The target is pyridoxamine 5'-phosphate oxidase.

Target sequence: MVVKLPKMKRPEVDKLLRDQFLCRIAFKGAEYPYIAPFQYVYLKERLYFHFTDYGRKMRLLENDNRVCVEIEQFHPDLREYHFVSLRGALTVVEDPQERAAVIRRMAEDGGAKLSPNFLAAHGLKREEGWSSFTPERPFVIVKLEPWEELGIKSP

Starting minibinder: HSEWDRFERKAERLYDRARKNGDWRAKREFRKLFLEVLRKVDKKTGDDSVEVPESIYEKFIEAMRLS

The predicted pose of the binder on its target:
Amino acid sequence: MVVKLPKMKRPEVDKLLRDQFLCRIAFKGAEYPYIAPFQYVYLKERLYFHFTDYGRKMRLLENDNRVCVEIEQFHPDLREYHFVSLRGALTVVEDPQERAAVIRRMAEDGGAKLSPNFLAAHGLKREEGWSSFTPERPFVIVKLEPWEELGIKSP
Amino acid sequence: HSEWDRFERKAERLYDRARKNGDWRAKREFRKLFLEVLRKVDKKTGDDSVEVPESIYEKFIEAMRLS
Repeated sequence: MVVKLPKMKRPEVDKLLRDQFLCRIAFKGAEYPYIAPFQYVYLKERLYFHFTDYGRKMRLLENDNRVCVEIEQFHPDLREYHFVSLRGALTVVEDPQERAAVIRRMAEDGGAKLSPNFLAAHGLKREEGWSSFTPERPFVIVKLEPWEELGIKSP
Repeated sequence: HSEWDRFERKAERLYDRARKNGDWRAKREFRKLFLEVLRKVDKKTGDDSVEVPESIYEKFIEAMRLS
């Protein structure tokens, strides 16, 4: 017996990317795959992330910048779910205007959607708040280059 | 069908490791491999859906429930 697993249409994928704010990124590892959660921003059909410059993530990218990004939304009993898998390369955002727009959007989304506990994931103290997540800080912003897309949803 | 047969052998070892060792990363690797096979099958057919053997689909659903 088989299950016919529906594919998401592009507008459905686009809506999921706009509506969610957390993802997981699977990096190519030396011995084992490394998977970690990230806040992301979806702007002009691109995904952006903040990476700490001291982390294992940056070392893995220097070795191989190809990744898989997973975004999901599901009902707890799984009667309805959407799951998107994107394969592509991560690169550091060098353009100052692009970088600043991403940082402002991350701060806005963080303040609206995430608890202060998420500030530590960005290298900020709870008391600093999301207002200190600004372009003047030396944050490393990374983008996912054009990707190979696969979206699936509940039958 | 041979794509899903190859997957099932690899996934079985990962799933057994996850059970014995409580290794949540093995469950993540299971999902990654599942998606790789879905991509291969999708490229061959190009339909609006991908056919998945029921037993493999059940393991995928179980893996999604973990957390």

Every structure and effect on binding here is computed, not measured.

It seems from the prediction that E29->A with L38->F, placed in the starting binder, is very unfavorable to binding. No reliable bound arrangement emerges. Both positions are in the binder's second helix, where E29 only grazes target P33 and L38 nestles against target L5, L150 and I152. A rigid aromatic ring may crowd that hydrophobic patch, but the two replacements cannot be separated.

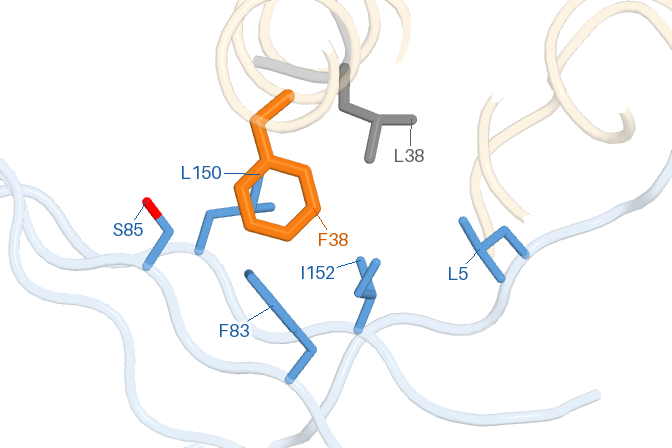
L38->F laid onto the starting pose near target L5, F83, L150 and I152, with the old side chain gray, the new one orange and target residues blue. Here and below, any dashes link polar atoms that lie close in one sampled model; the text goes by what most predictions agree on, which may be fewer bonds.

The D47->G variant shows improved predicted binding and becomes the baseline. Position 47 lies in the loop leading to the binder's strand, and it hydrogen-bonds through its backbone to target K7 both before and after. The contacts don't explain the gain, though glycine may let the loop turn more comfortably.

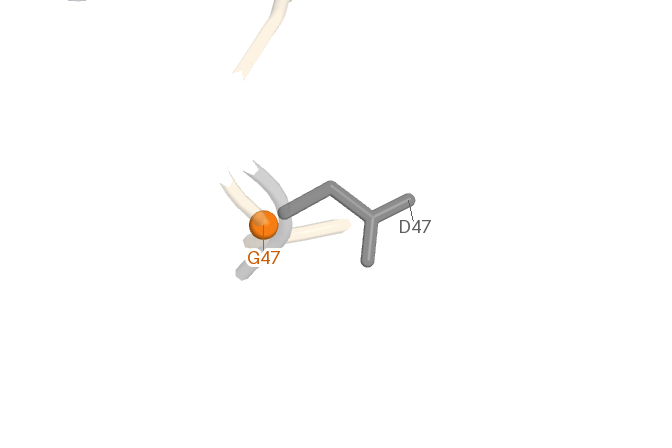
D47->G, with no target residue close enough to draw.

Once R31->F, F34->Y, E51->M and V52->Q are introduced, the binder is predicted to bind far more weakly and has no dependable pose. In the baseline's second helix, R31 forms a salt bridge with target E72 and leans on F83, while F34 touches target L5. On the strand, E51 meets target V2, and V52 pairs backbones with target V3 while covering L5. Losing the salt bridge and putting polar groups beside L5 could each be costly.

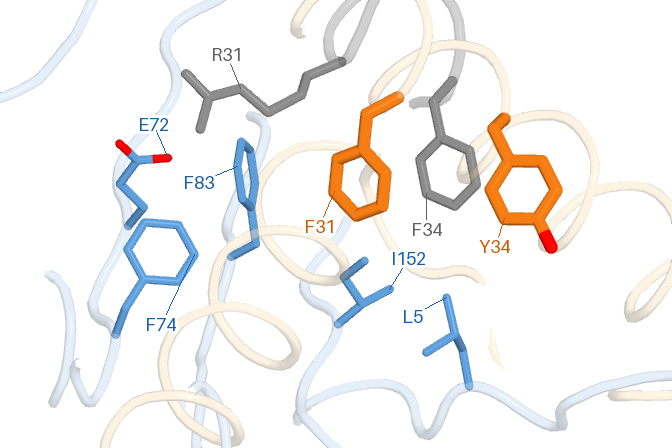
R31->F and F34->Y laid onto the baseline pose near target L5, E72, F74, F83 and I152.

If the binder is given S49->T and V52->I, both on its strand, it is predicted to bind worse. T49 reaches target L5 as well as the K4 that serine touches. I52 keeps valine's backbone bond to target V3 and its contact with L5, but binder F34 loses touch with L5. The extra bulk may nudge the helix away, although the contacts give no firm answer.

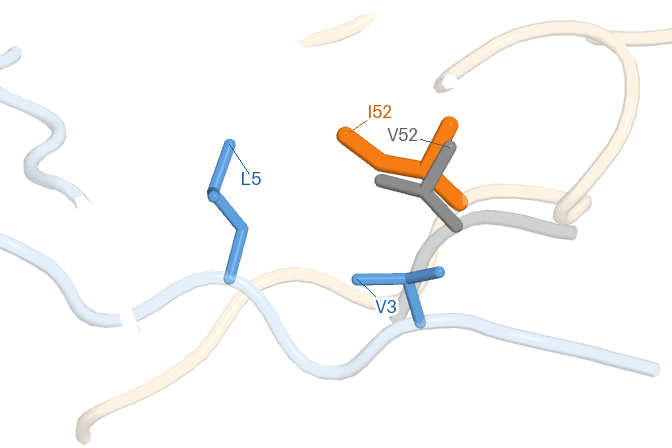
V52->I beside target V3 and L5.

For L35->I with P53->E, the predicted effect is unfavorable. In the second helix, I35 settles against target F83, which leucine only brushes in this baseline, while binder R28 loses contact with target R24. Strand position 53 stays at the fringe of target M1 and V2. The cause may lie within the binder, since isoleucine suits a helix less well than leucine and glutamate lacks proline's rigidity.

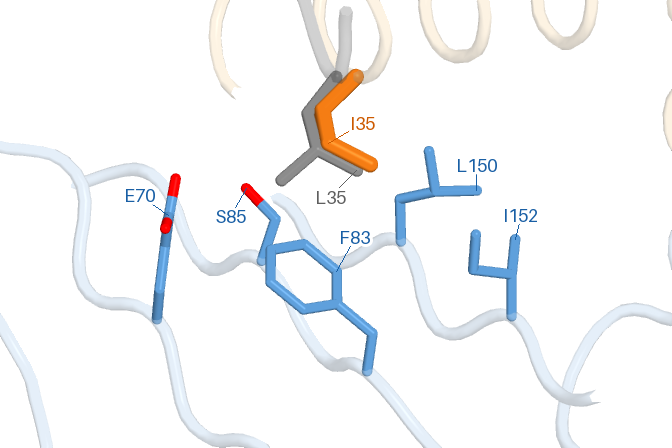
L35->I among target E70, F83, S85, L150 and I152.

E54->A, placed in the baseline, seems inconsequential for predicted binding and is not kept. At the start of the third helix, alanine gives up glutamate's contact with target V3 but still touches M1 and keeps the backbone hydrogen bond to it. The main chain apparently does the useful work here.

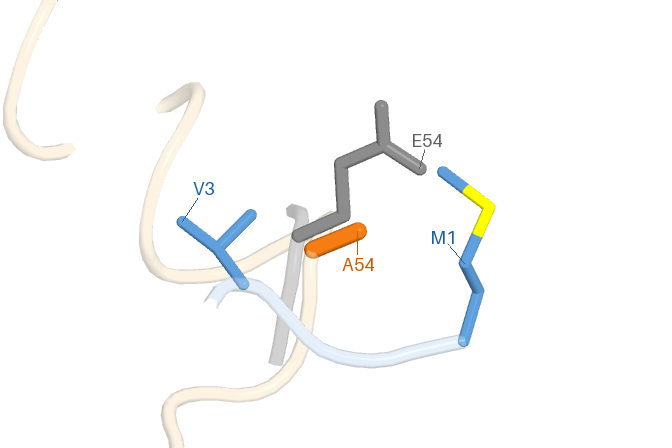
E54->A next to target M1 and V3.

The variant with V52->P and I61->Y shows sharply reduced predicted binding, with no trustworthy complex. Baseline V52 pairs with the backbone of target V3, and I61, in the third helix, rests on target Y81. Proline has no amide hydrogen to donate, so it could break the strand pairing, though a bulky tyrosine at 61 may also contribute.

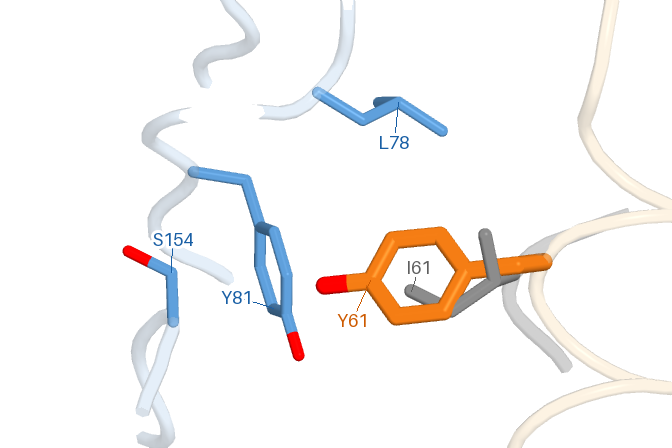
I61->Y laid onto the baseline pose near target L78, Y81 and S154.

Once R31->E and K32->I enter the second helix, the binder is predicted to be neither tighter nor weaker, so the baseline stands. Position 31 loses its salt bridge to target E72 and its contact with F83, and now puts a negative charge near target E70 and E72. Position 32 trades target A26 for I35. A hydrophobic gain at 32 may offset the repulsion, or the salt bridge may simply matter little.

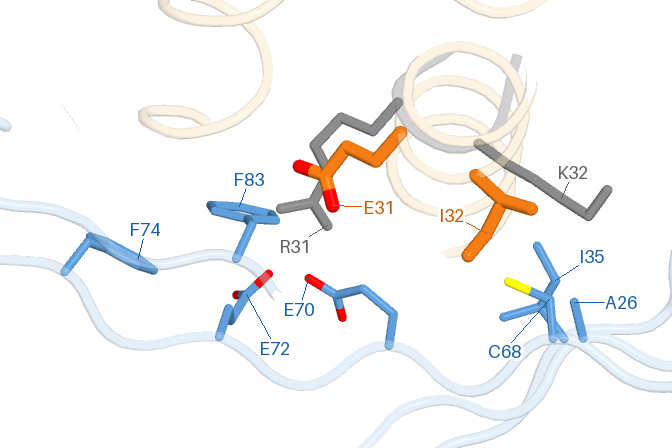
K32->I and R31->E near target A26, I35, E70, E72 and F83.

If the binder is given D42->K, V50->W, V52->F and P53->F, it is expected to bind far worse, and no credible pose is found. Baseline D42, in the second helix, forms a salt bridge with target K7, which lysine would turn into repulsion. V50 and V52 pair with the backbone at target L5 and V3, while P53 hardly reaches the target. Three large aromatics may also overload this short strand.

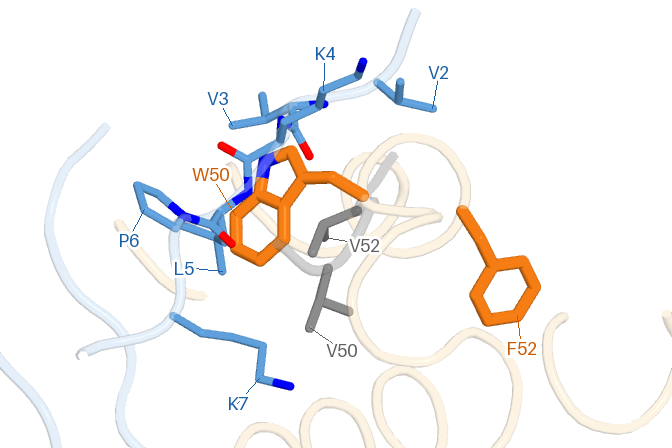
V50->W and V52->F laid onto the baseline pose along target V2 through K7.

For K32->F with S49->T, the predicted effect is favorable, and both join the baseline. Where lysine meets only target A26, F32 spreads across R24, A26, I35, C68 and E70. That face of the target's sheet offers nonpolar side chains and the aliphatic stems of charged ones, a good bed for a ring. T49 again adds target L5 to K4. F32 is the more plausible contributor, but it is not tested alone.

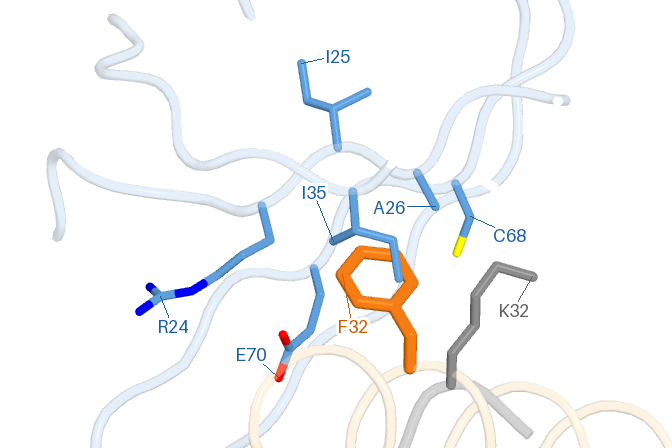
K32->F against target R24, I25, A26, I35, C68 and E70.

It seems that R39->V, T49->W, E54->A and Y57->H together favor predicted binding, so all four are carried forward. In the second helix, V39 gives up arginine's hydrogen bond to target S85 and its contact with R87, but also removes a positive charge from beside R87. W49 lies against target K4 and lets go of L5. A54 keeps its backbone bond to target M1. In the third helix, H57 preserves tyrosine's contacts with target V3 and L5 and its hydrogen bond to Y81. Charge relief and a broad ring beside K4 are both reasonable explanations.

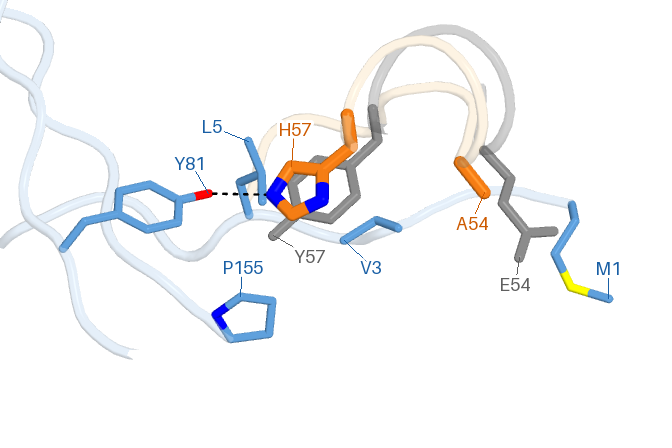
Y57->H and E54->A near target M1, V3, L5, Y81 and P155.

The variant with R28->I, R31->E, F34->Y and L38->Q, all in the second helix, shows greatly reduced predicted binding. I28 still meets target R24 and I35 but no longer P37. E31 gains a salt bridge to target R24, yet faces E70 and E72 with like charge where arginine pairs with them. Positions 31, 34 and 38 all lose their close contact with target F83, and Q38 retains only I152. Since E31 is tolerated in an earlier pairing, I suspect the wider loss of hydrophobic cover.

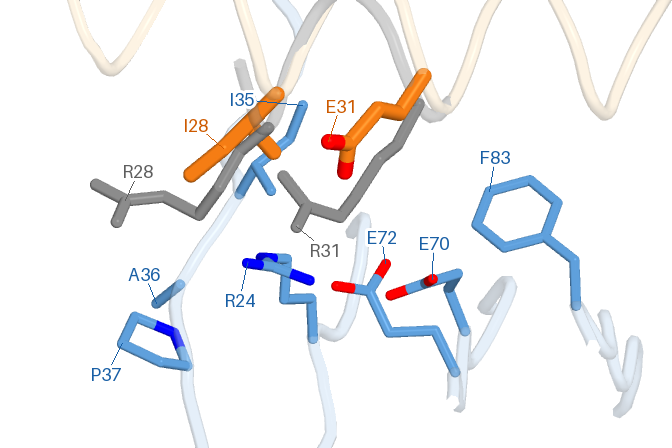
R31->E and R28->I near target R24, I35, P37, E70, E72 and F83.

Once F32->N and K43->E are introduced into that helix, the binder is predicted to be much weaker. Small, polar N32 holds only target I35 out of the broad patch that phenylalanine covers, and binder R28 comes away from target R24, I35 and P37. Position 43 exchanges a salt bridge with target E148 for one with R87. With that charge pair replaced, the missing ring looks like the larger problem.

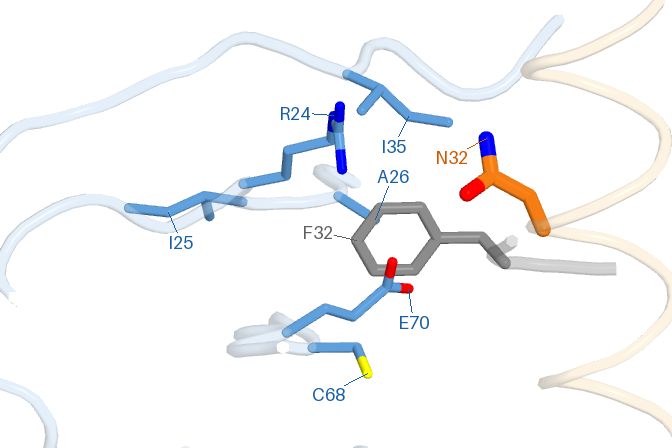
F32->N near target R24, I25, A26, I35, C68 and E70.

If the binder is given E36->D alone, it is predicted to bind worse. E36, in the second helix, has no lasting target contact, and D36 only skims target R87. Further along, binder R28 and R31 slip off target R24, and R31 loses its salt bridge to E70. Aspartate is a poorer helix former, so the harm may travel through the helix itself.

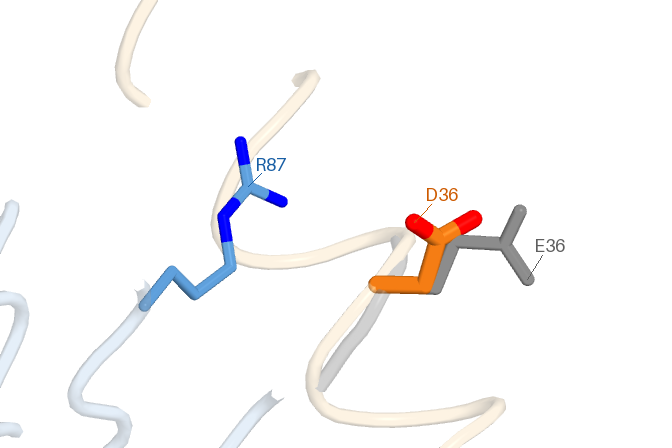
E36->D near target R87.

For L38->A, the predicted effect is essentially null, and leucine stays. Alanine gives up the contact with target F83 and only grazes L150 and I152, but binder F34 picks up target L5 and I152. This neighbor seems to compensate for the missing bulk.

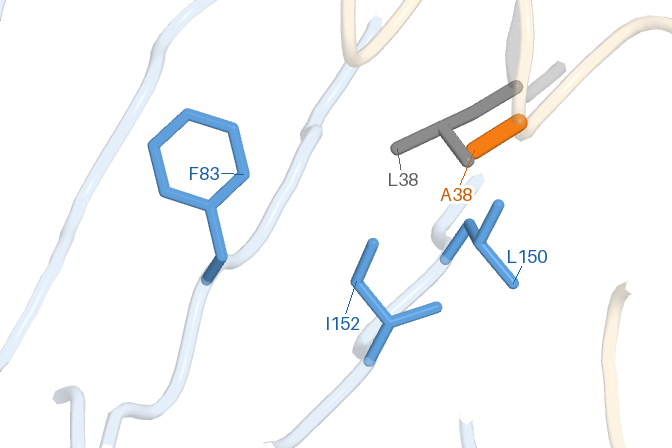
L38->A near target F83, L150 and I152.

It seems that L38->A combined with W49->T is unfavorable to predicted binding. A38 again withdraws from target F83 and I152, while T49 touches target K4 and L5 where tryptophan touches only K4. Because L38->A alone is neutral, the comparison points to the loss of W49, at least with alanine at 38. A wide ring along the lysine's stem may be worth more than threonine's extra contact.

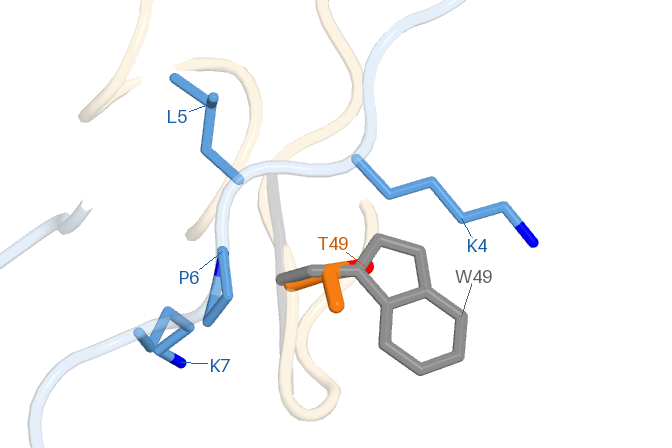
W49->T beside target K4, L5, P6 and K7.

The variant with V39->D and K43->R shows reduced predicted binding. D39 forms a salt bridge with target R87, which valine hardly touches, and R43 keeps lysine's bridge to target E148 and its like-charge approach to R87. Meanwhile, binder R28 loses target R24 and R31 loses its bridge to E70. The new charge pair may not repay the cost of placing aspartate in a helix at the interface.

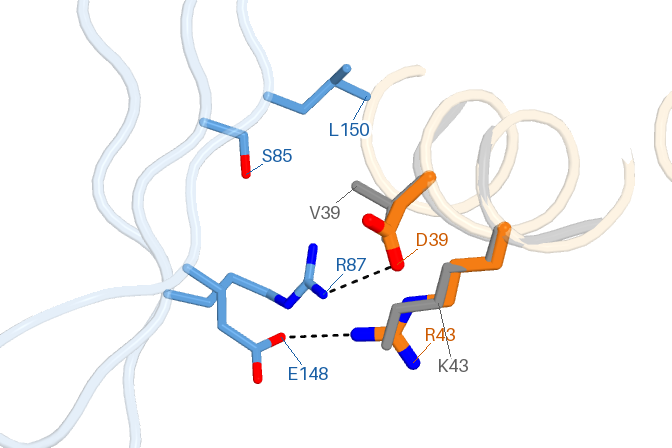
K43->R and V39->D near target S85, R87, E148 and L150.

Once R25->Y and F60->L are introduced, the binder is predicted to be weaker. In the second helix, Y25 touches target I35 and hydrogen-bonds to the backbone of P33 and I35, where arginine has no stable contact. In the third helix, however, L60 keeps only F83 from the target's aromatic cluster of F74, Y81 and F83. Binder R31 also loses target R24 and its bridge to E70. These losses may outweigh what tyrosine adds.

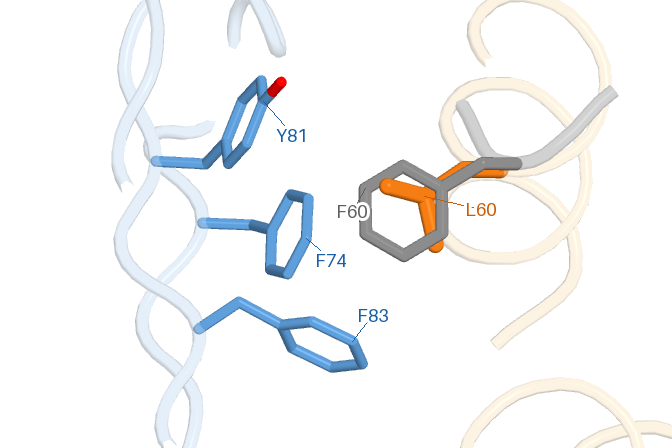
F60->L near target F74, Y81 and F83.

The best design overall is therefore the standing baseline, predicted to bind far better than the start. It carries D47->G, K32->F, R39->V, S49->W (by way of threonine), E54->A and Y57->H.

Final sequence: HSEWDRFERKAERLYDRARKNGDWRAKREFRFLFLEVLVKVDKKTGGDWVEVPASIHEKFIEAMRLS

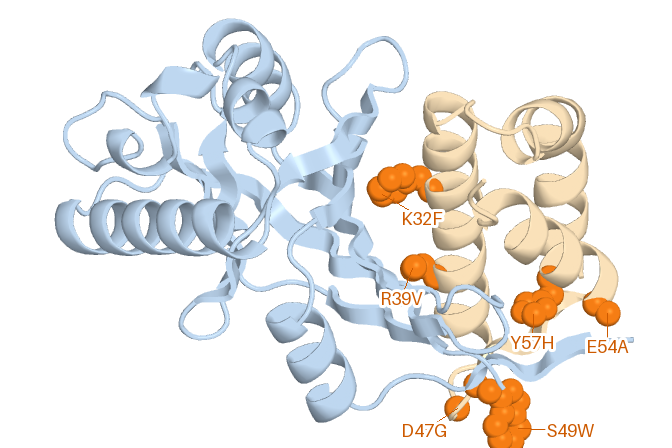
The whole final complex, with the target pale blue, the binder pale orange and side chains that differ from the start as orange spheres.

The predictions favor a binder that pairs its backbone with the target's N-terminal stretch, from M1 to K7, through binder positions 48, 50, 52 and 54. Glycine is preferred in the loop at 47, and apparently tryptophan at 49, while alanine suffices at 54. Valine is the safest choice at 50 and 52. Every variant altering 52 is predicted to fare worse, though each has other replacements too.

Against the target's sheet, the favored design has an aromatic ring at binder position 32 over target A26, I35 and C68, and another at 60 among target F74, Y81 and F83. Binder F34, L35 and L38 supply hydrophobic cover around target F83, although 38 tolerates alanine. Binder H57 and I61 engage target Y81. The design also keeps salt bridges from binder R31 to target E70 and E72, D42 to K7, and K43 to E148, with uncharged valine at 39 near target R87.

The predictions argue against aspartate at 36 and, less directly because these come in combinations, against bulk or proline at 50 and 52, a small polar residue at 32, and polar groups at 34 and 38. New salt bridges to target R24 or R87 bring no predicted net gain in any variant that makes them.